# Changing a minibinder against calcineurin subunit B

The target is calcineurin subunit B: MGAAESSMFNSLEKNSNFSGPELMRLKKRFMKLDKDGSGSIDKDEFLQIPQIANNPLAHRMIAIFDEDGSGTVDFQEFVGGLSAFSSKGGRDEKLRFAFKVYDMDRDGYISNGELYLVLKQMVGNNLKDQQLQQIVDKTIMEADKDGDGKLSFEEFTQMVASTDIVKQMTLEDLF

The starting binder: SAEELLEKAKKKVEERYNKEKKKSKNDDELIFYYLFYKLDLIVIYFIFFILEINGKLHIFYLVFSQ

Here is the predicted structure of the unmutated complex.
């Protein structure tokens, strides 16, 4: 382990939900996916994994990890994205990860257009586009307490409060 | 009931994950299979709520529970 890598690990141990041993295991897995040894995993490398390539949400997941929008995920971003799934990740941290699935613009709100796109992606042709838009409009109107036409993180958390989403977001056996 | 539809959809996603987990020969990729399994659950919960409040759970059944 070189001096720059050791400094990175010390920083991540202080600023992440992972221990030194957990970080070493994550680094080993990251390096196996970084096939060209560039230090970053690009979208095409992720999409070479068949299960990821066939998932309609693959681009959203990759975008969540790609915090700076560079089109690649370095090890710090990889760890950062996984931190919510640690047993040490609190409810708020896990719910913020779930929120990012829908907040593709990273503006802190789920817009009407973003909600439409996610719903269209998952429902497909089982609803006509006009019906889908009406559903989205009604959903936002009923949840939008501030009247700004968007869903805040707080409004999102109220909508999912009765579910076990937080419990499901713990990766106990993989770290 | 609505609760039964959600539980059925969750079970289908879990079954798909377990099938893919058994087929995987690359342990280093398992974390991504698991992450995408959880991502599917996150999306299903939110879509379920949306379709429920709009009286469209028959669409949820067609897409996620069948």
């Amino acid at each position: 382990m070189g001096a720059a890598e050791s400094s990175m690990f010390n920083s991540l141990e202080k600023n992440s939900n992972f221990s030194g041993p957990e970080l070493m295991r994550l680094k080993k897995r990251f390096m196996k996916l970084d096939k060209d040894g560039s230090g970053s995993i690009d979208k095409d490398e992720f999409l070479q994994i068949p299960q990821i390539a066939n998932n309609p949400l693959a681009h959203r997941m990759i975008a969540i990890f790609d915090e700076d929008g560079s089109g690649t995920v370095d090890f710090q971003e990889f760890v950062g994205g996984l931190s919510a799934f640690s047993s040490k990740g609190g409810r708020d941290e896990k719910l913020r990860f779930a929120f990012k699935v829908y907040d593709m613009d990273r503006d802190g709100y789920i817009s009407n257009g973003e909600l439409y796109l996610v719903l269209k992606q998952m429902v497909g042709n089982n609803l006509k586009d006009q019906q889908l838009q009406q559903i989205v409009d009604k959903t936002i109107m009923e949840a939008d307490k501030d009247g700004d036409g968007k869903l805040s993180f707080e409004e999102f958390t109220q909508m999912v409060a009765s579910t076990d989403i937080v419990k499901q977001m713990t990766l106990e056996d993989l770290f | 009931s609505a609760e039964e539809l959600l539980e059925k959809a969750k079970k289908k996603v879990e079954e798909r994950y377990n099938k893919e987990k058994k087929k995987s020969k690359n342990d280093d990729e398992l974390i991504f299979y698991y992450l995408f399994y959880k991502l599917d659950l996150i999306v299903i919960y939110f879509i379920f709520f949306i379709l429920e409040i709009n009286g469209k759970l028959h669409i949820f059944y067609l897409v996620f529970s069948q």

All structures here are computer models, and all effects on binding are predicted from them rather than measured.

## Y34→R

Binder Y34, in helix 2, lies against target L171 and L174. Is Y34→R good or bad for binding?

Neither, by prediction, so the starting design remains the reference, the best so far. Arginine keeps both contacts, probably through its long carbon stem, and adds a salt bridge to target D173 without evident benefit.

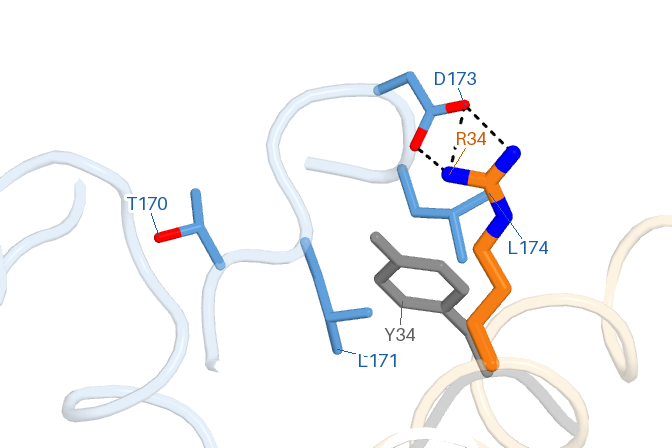
Y34→R near target L171, D173 and L174, with the old side chain gray, the new orange and target residues blue. Here and below, any dashes link polar atoms that lie close in one sampled model; the text counts only contacts that most of the models share.

## F46→L

In helix 2, binder F46 meets target Y102, L115, F156 and M159. If F46→L were made, would binding suffer?

No, predicted binding holds steady, and the reference stays. Leucine retains target Y102 and F156, suggesting that a smaller hydrophobic side chain suffices.

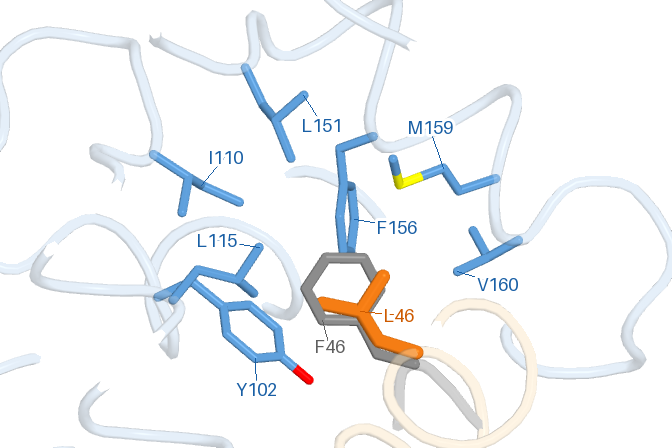
Binder F46→L among target Y102, L115, F156 and M159.

## F32→I and I42→S

On helix 2, binder F32 touches target L33, F46, I49, I52 and F78. Binder I42 touches target A98, I165 and M169, with a backbone hydrogen bond to Y102. Are F32→I and I42→S likely to hurt the interaction?

No, they are predicted to help, and this candidate becomes the reference. Binder I32 keeps target L33 and I52, while S42 keeps target I165. Smaller side chains may let the helix settle better, though this comparison cannot separate their effects.

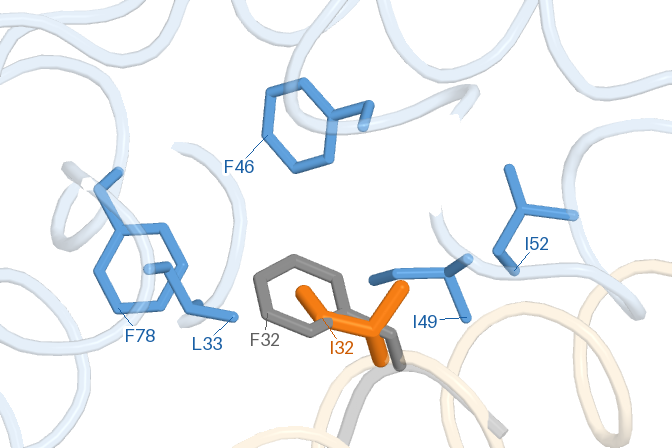
F32→I among target L33, F46, I49, I52 and F78.

## D40→E and N54→Q

In helix 2, binder D40 hydrogen-bonds to target N55, while binder N54 touches target I135 and hydrogen-bonds to T139. Does a candidate with D40→E and N54→Q at least match the reference?

Yes, it surpasses it in predicted binding, and both changes carry forward. The hydrogen bonds persist. E40 also reaches target P56, and Q54 adds target K138 and a hydrogen bond to the I135 backbone. The extra length plausibly improves the reach of either polar group, or both.

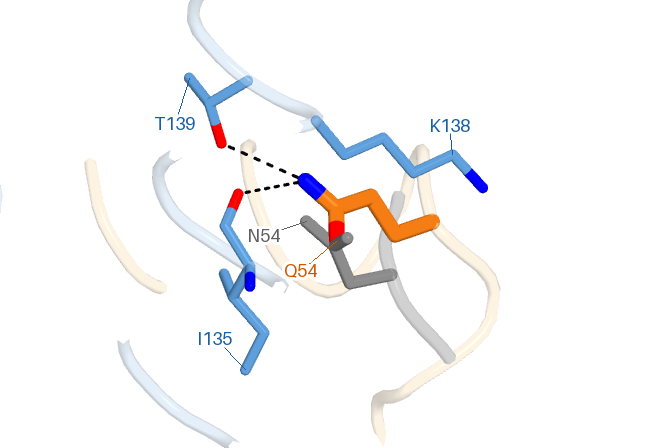
N54→Q beside target I135, K138 and T139.

## D28→E and I50→K

Binder D28 forms salt bridges with target R29 and K32; farther along helix 2, I50 touches target T139. Which binds more tightly, the reference or the candidate with D28→E and I50→K?

The reference, by a wide predicted margin. E28 touches the same residues but loses the salt bridges. K50 keeps target T139 and gains M159 and a salt bridge to E142. The cost could come from the lost charge pairs, or from placing lysine in partly hydrophobic surroundings.

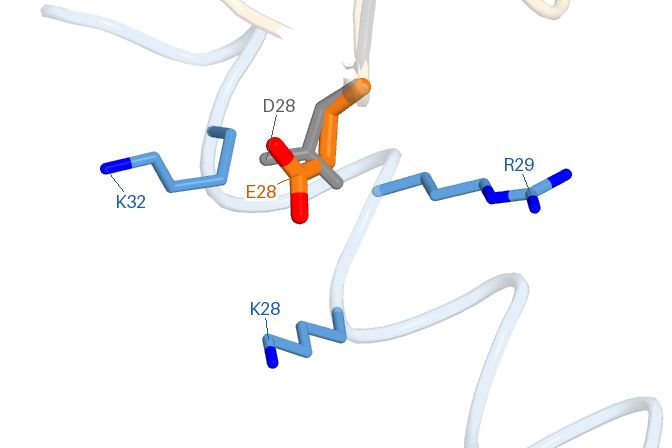
D28→E beside target K28, R29 and K32.

## D28→Q and S42→L

Binder D28 pairs with target R29 and K32, and binder S42 now rests against target M169. Would D28→Q with S42→L be a step backward?

Yes, predicted binding worsens greatly, and neither change is kept. The candidate cannot be placed reliably on the target, so contacts offer no explanation. Lost charge at 28 and added bulk at 42 are both possible causes.

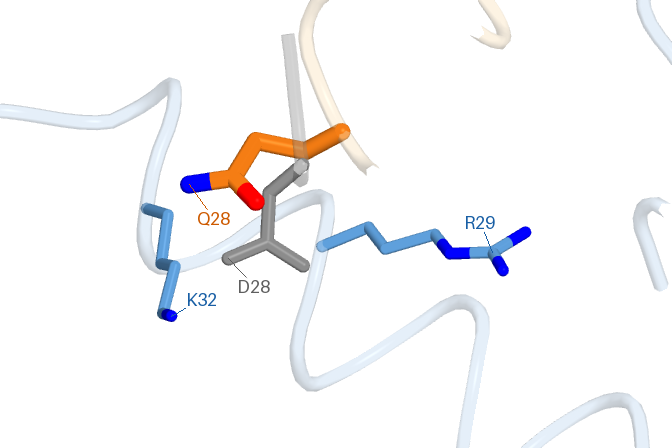
D28→Q with target R29 and K32.

## S42→I

This change restores the starting residue at binder position 42, where serine touches target M169. Is S42→I good or bad for binding?

Bad, the prediction says, so serine stays. Isoleucine touches more of the target, meeting A98, I165 and M169, yet binder L35 loses target L171. With this position isolated, serine is favored over isoleucine, perhaps because a bulky side chain disturbs the seating of the helix.

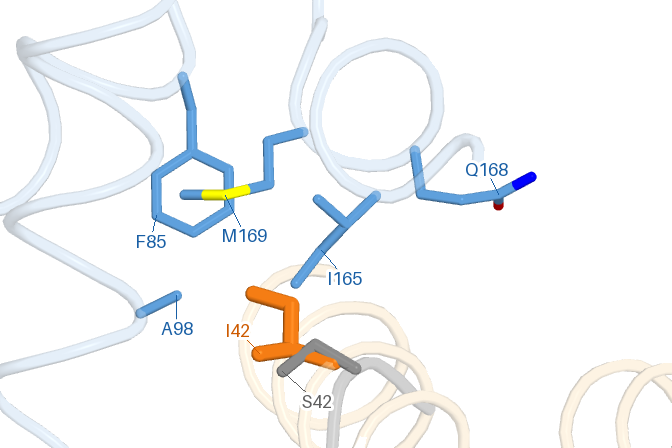
S42→I among target A98, I165 and M169.

## I59→V

Binder I59, in helix 3, leans on target L127. If I59→V were made, would binding suffer?

No, it is expected to hold steady, and the reference is unchanged. Valine still reaches target L127, so isoleucine's extra carbon seems dispensable.

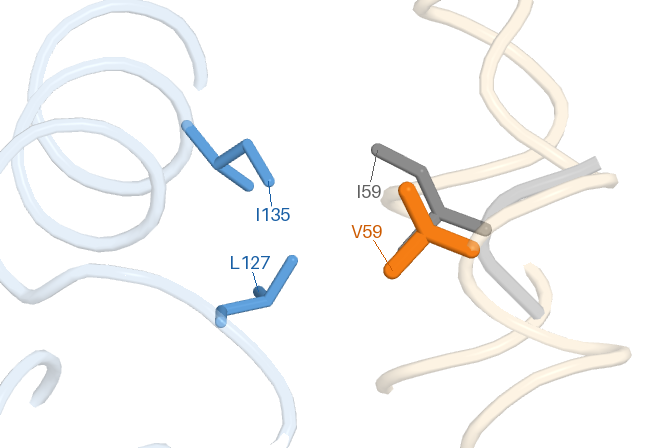
I59→V near target L127 and I135.

## D28→Y and F36→W

Binder D28 pairs with target R29 and K32. Also in helix 2, F36 sits among target I52, N55, A58 and M61, with a backbone hydrogen bond to N55. Are D28→Y and F36→W likely to hurt the interaction?

Yes, the predicted harm is large, and both are dropped. The model finds no dependable bound arrangement from which to read contacts. Tyrosine removes a negative charge and tryptophan may crowd its site; either could be responsible.

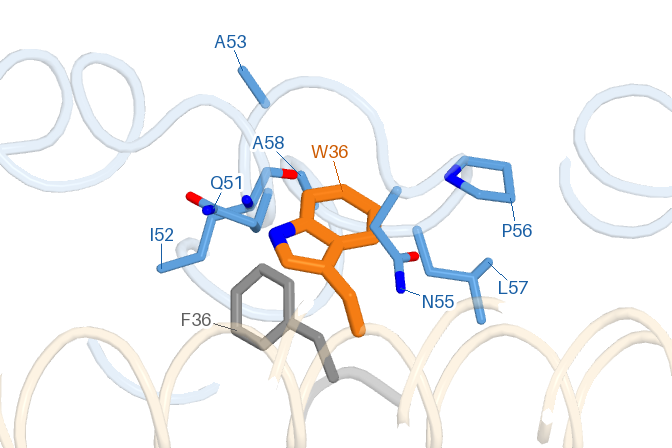
F36→W, overlaid on the reference's pose, near target I52, N55 and A58.

## V43→F

Binder V43, in helix 2, contacts target L57 and M122. A candidate needs to be at least as good as the reference: does V43→F clear that bar?

No, its predicted binding falls short, so valine stays. The ring keeps target M122 but trades L57 for L119, and binder I32 loses target F78. Although hydrophobic, phenylalanine may be too large to fit without shifting the helix.

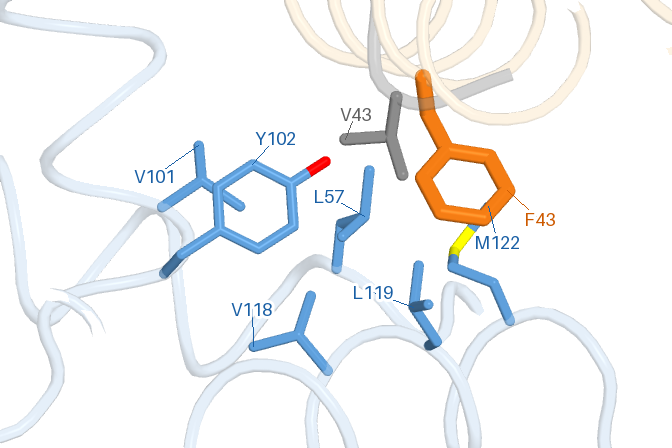
V43→F among target L57, L119 and M122.

## F36→L

The ring of binder F36 lies against target I52, N55, A58 and M61. Which binds more tightly, the F36→L candidate or the reference?

The candidate is predicted to, and it becomes the reference. Leucine keeps target I52, N55 and M61, giving up A58 and the backbone hydrogen bond. Nearby, binder I32 gains target M61, and binder Y33 gains target I49 and I52. A smaller hydrophobic residue appears to let its neighbors fit more closely.

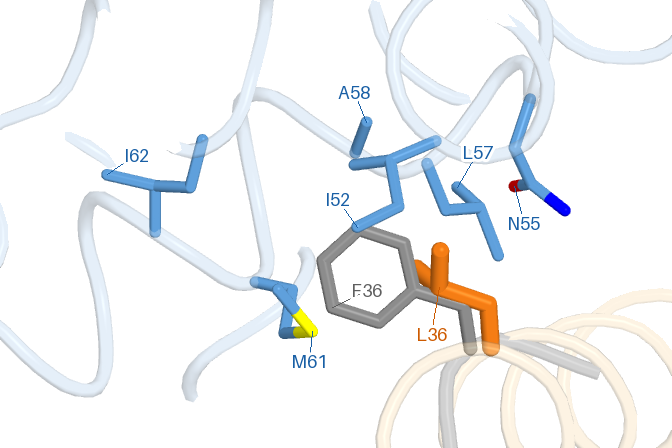
F36→L among target I52, N55, A58 and M61.

## E29→Y and Y37→L

In helix 2, binder E29 touches target I49, while Y37 has no consistent target partner. Would E29→Y with Y37→L be a step backward?

No, the prediction is closer to standing still, and neither is adopted. Y29 keeps target I49 and hydrogen-bonds to Q51, while L37 grazes target N55. Binder Y33 loses target I49 and I52, which may offset the gains.

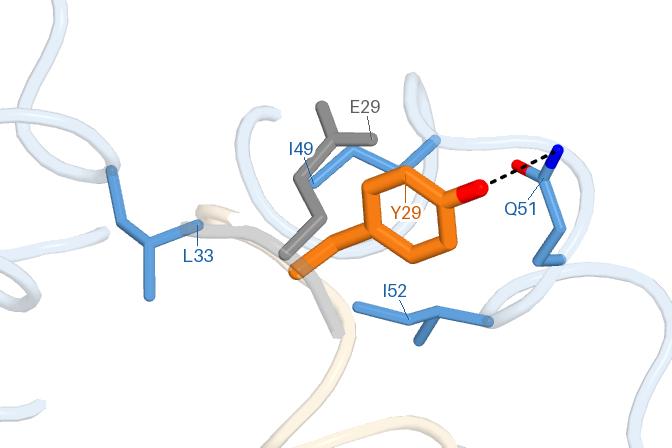
E29→Y near target I49, Q51 and I52.

## I50→V and Q54→R

Binder I50 touches target T139. Binder Q54 lies against target I135 and K138, hydrogen-bonding to T139 and the I135 backbone. Are I50→V and Q54→R together good or bad for binding?

Bad, as modelled, so the reference stands. Valine only brushes target I135 and T139. Arginine exchanges glutamine's hydrogen bonds for one to the target K138 backbone and a salt bridge to E142. These apparently fail to make up for looser packing, the lost bonds, or both.

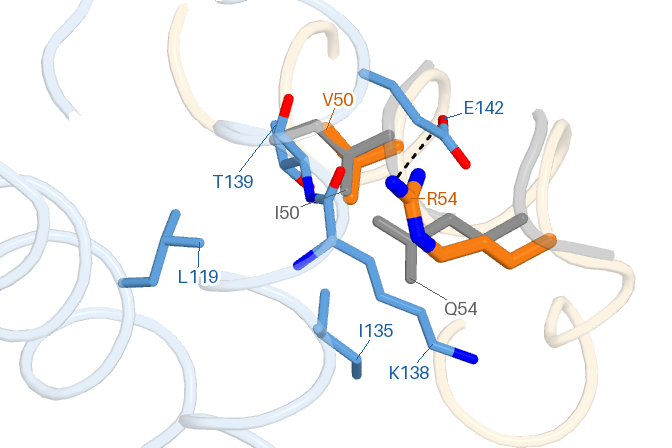
I50→V and Q54→R near target I135, K138, T139 and E142.

## R16→S and Q54→S

Binder R16, in helix 1, makes no lasting target contact, whereas Q54 hydrogen-bonds to target I135 and T139. If R16→S and Q54→S were made, would binding suffer?

Yes, it is predicted to suffer, and both are set aside. S16 likewise lacks a partner, and S54 touches target I135 without hydrogen bonds. Binder E40 also loses its bond to target N55. Serine is probably too short at 54, though an indirect effect from 16 remains possible.

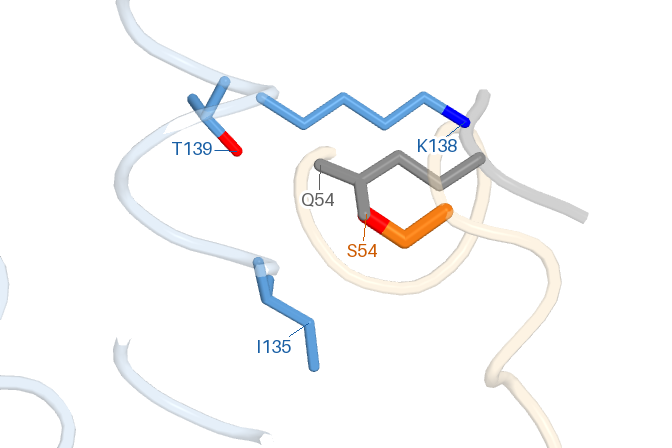
Q54→S beside target I135, K138 and T139.

## E20→Q and I32→V

Binder E20, in helix 1, touches target Q51, and binder I32 nestles among target L33, I52, M61 and F78. Is a candidate with E20→Q and I32→V at least as good as the reference?

Yes, it matches the reference in predicted binding, without replacing it. Q20 still meets target Q51, and V32 keeps only target I52 and M61. Neither the charge at 20 nor the lost contacts seem essential.

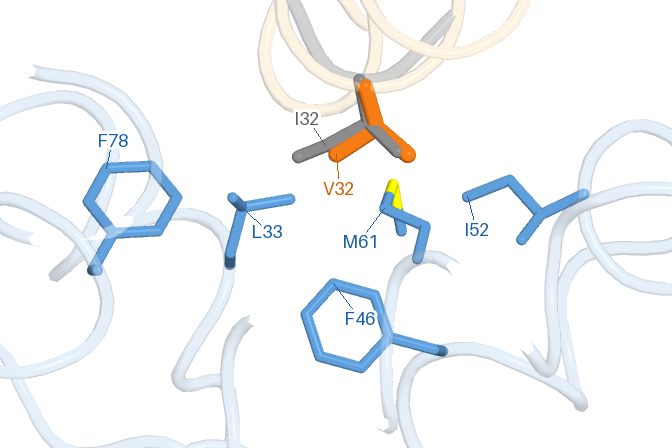
I32→V among target L33, I52, M61 and F78.

## What the target wants from a binder

The best design overall carries F32→I, F36→L, D40→E, I42→S and N54→Q. It is predicted to bind far better than the start, with a confidently modelled interface.

Its sequence: SAEELLEKAKKKVEERYNKEKKKSKNDDELIIYYLLYKLELSVIYFIFFILEIQGKLHIFYLVFSQ

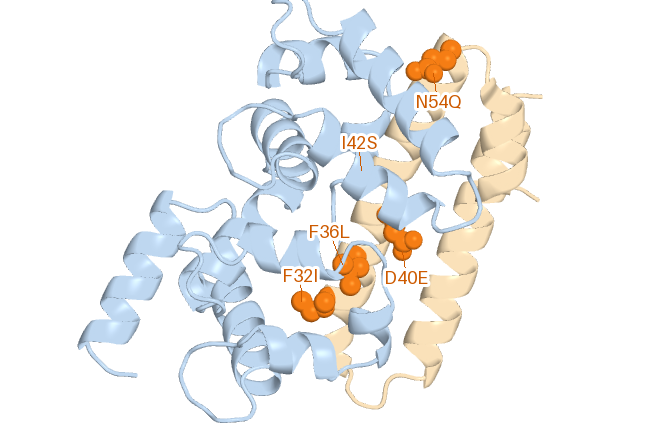
The final complex, with the target pale blue, the binder pale orange and changed side chains as orange spheres.

The predictions favor a long hydrophobic face on binder helix 2, including I31, I32, L35, L36, L39, V43, F46 and I47, supported by I59, V63 and F64 in helix 3. Moderate size suits this face: leucine is preferred to phenylalanine at 36, as is valine at 43. Position 42 does better with small serine than with isoleucine, while 32, 46 and 59 tolerate smaller hydrophobic residues.

Around that face, the favored polar residues are D28 beside target R29 and K32, E40 beside target N55, and Q54 beside target I135 and T139. These preferences, like that for isoleucine at 50, are less certain because they rest on paired changes.

The predictions argue against bulk at binder positions 36, 42 and 43, and for caution in replacing D28, I50 or Q54. An added salt bridge or contact does not by itself mean tighter predicted binding.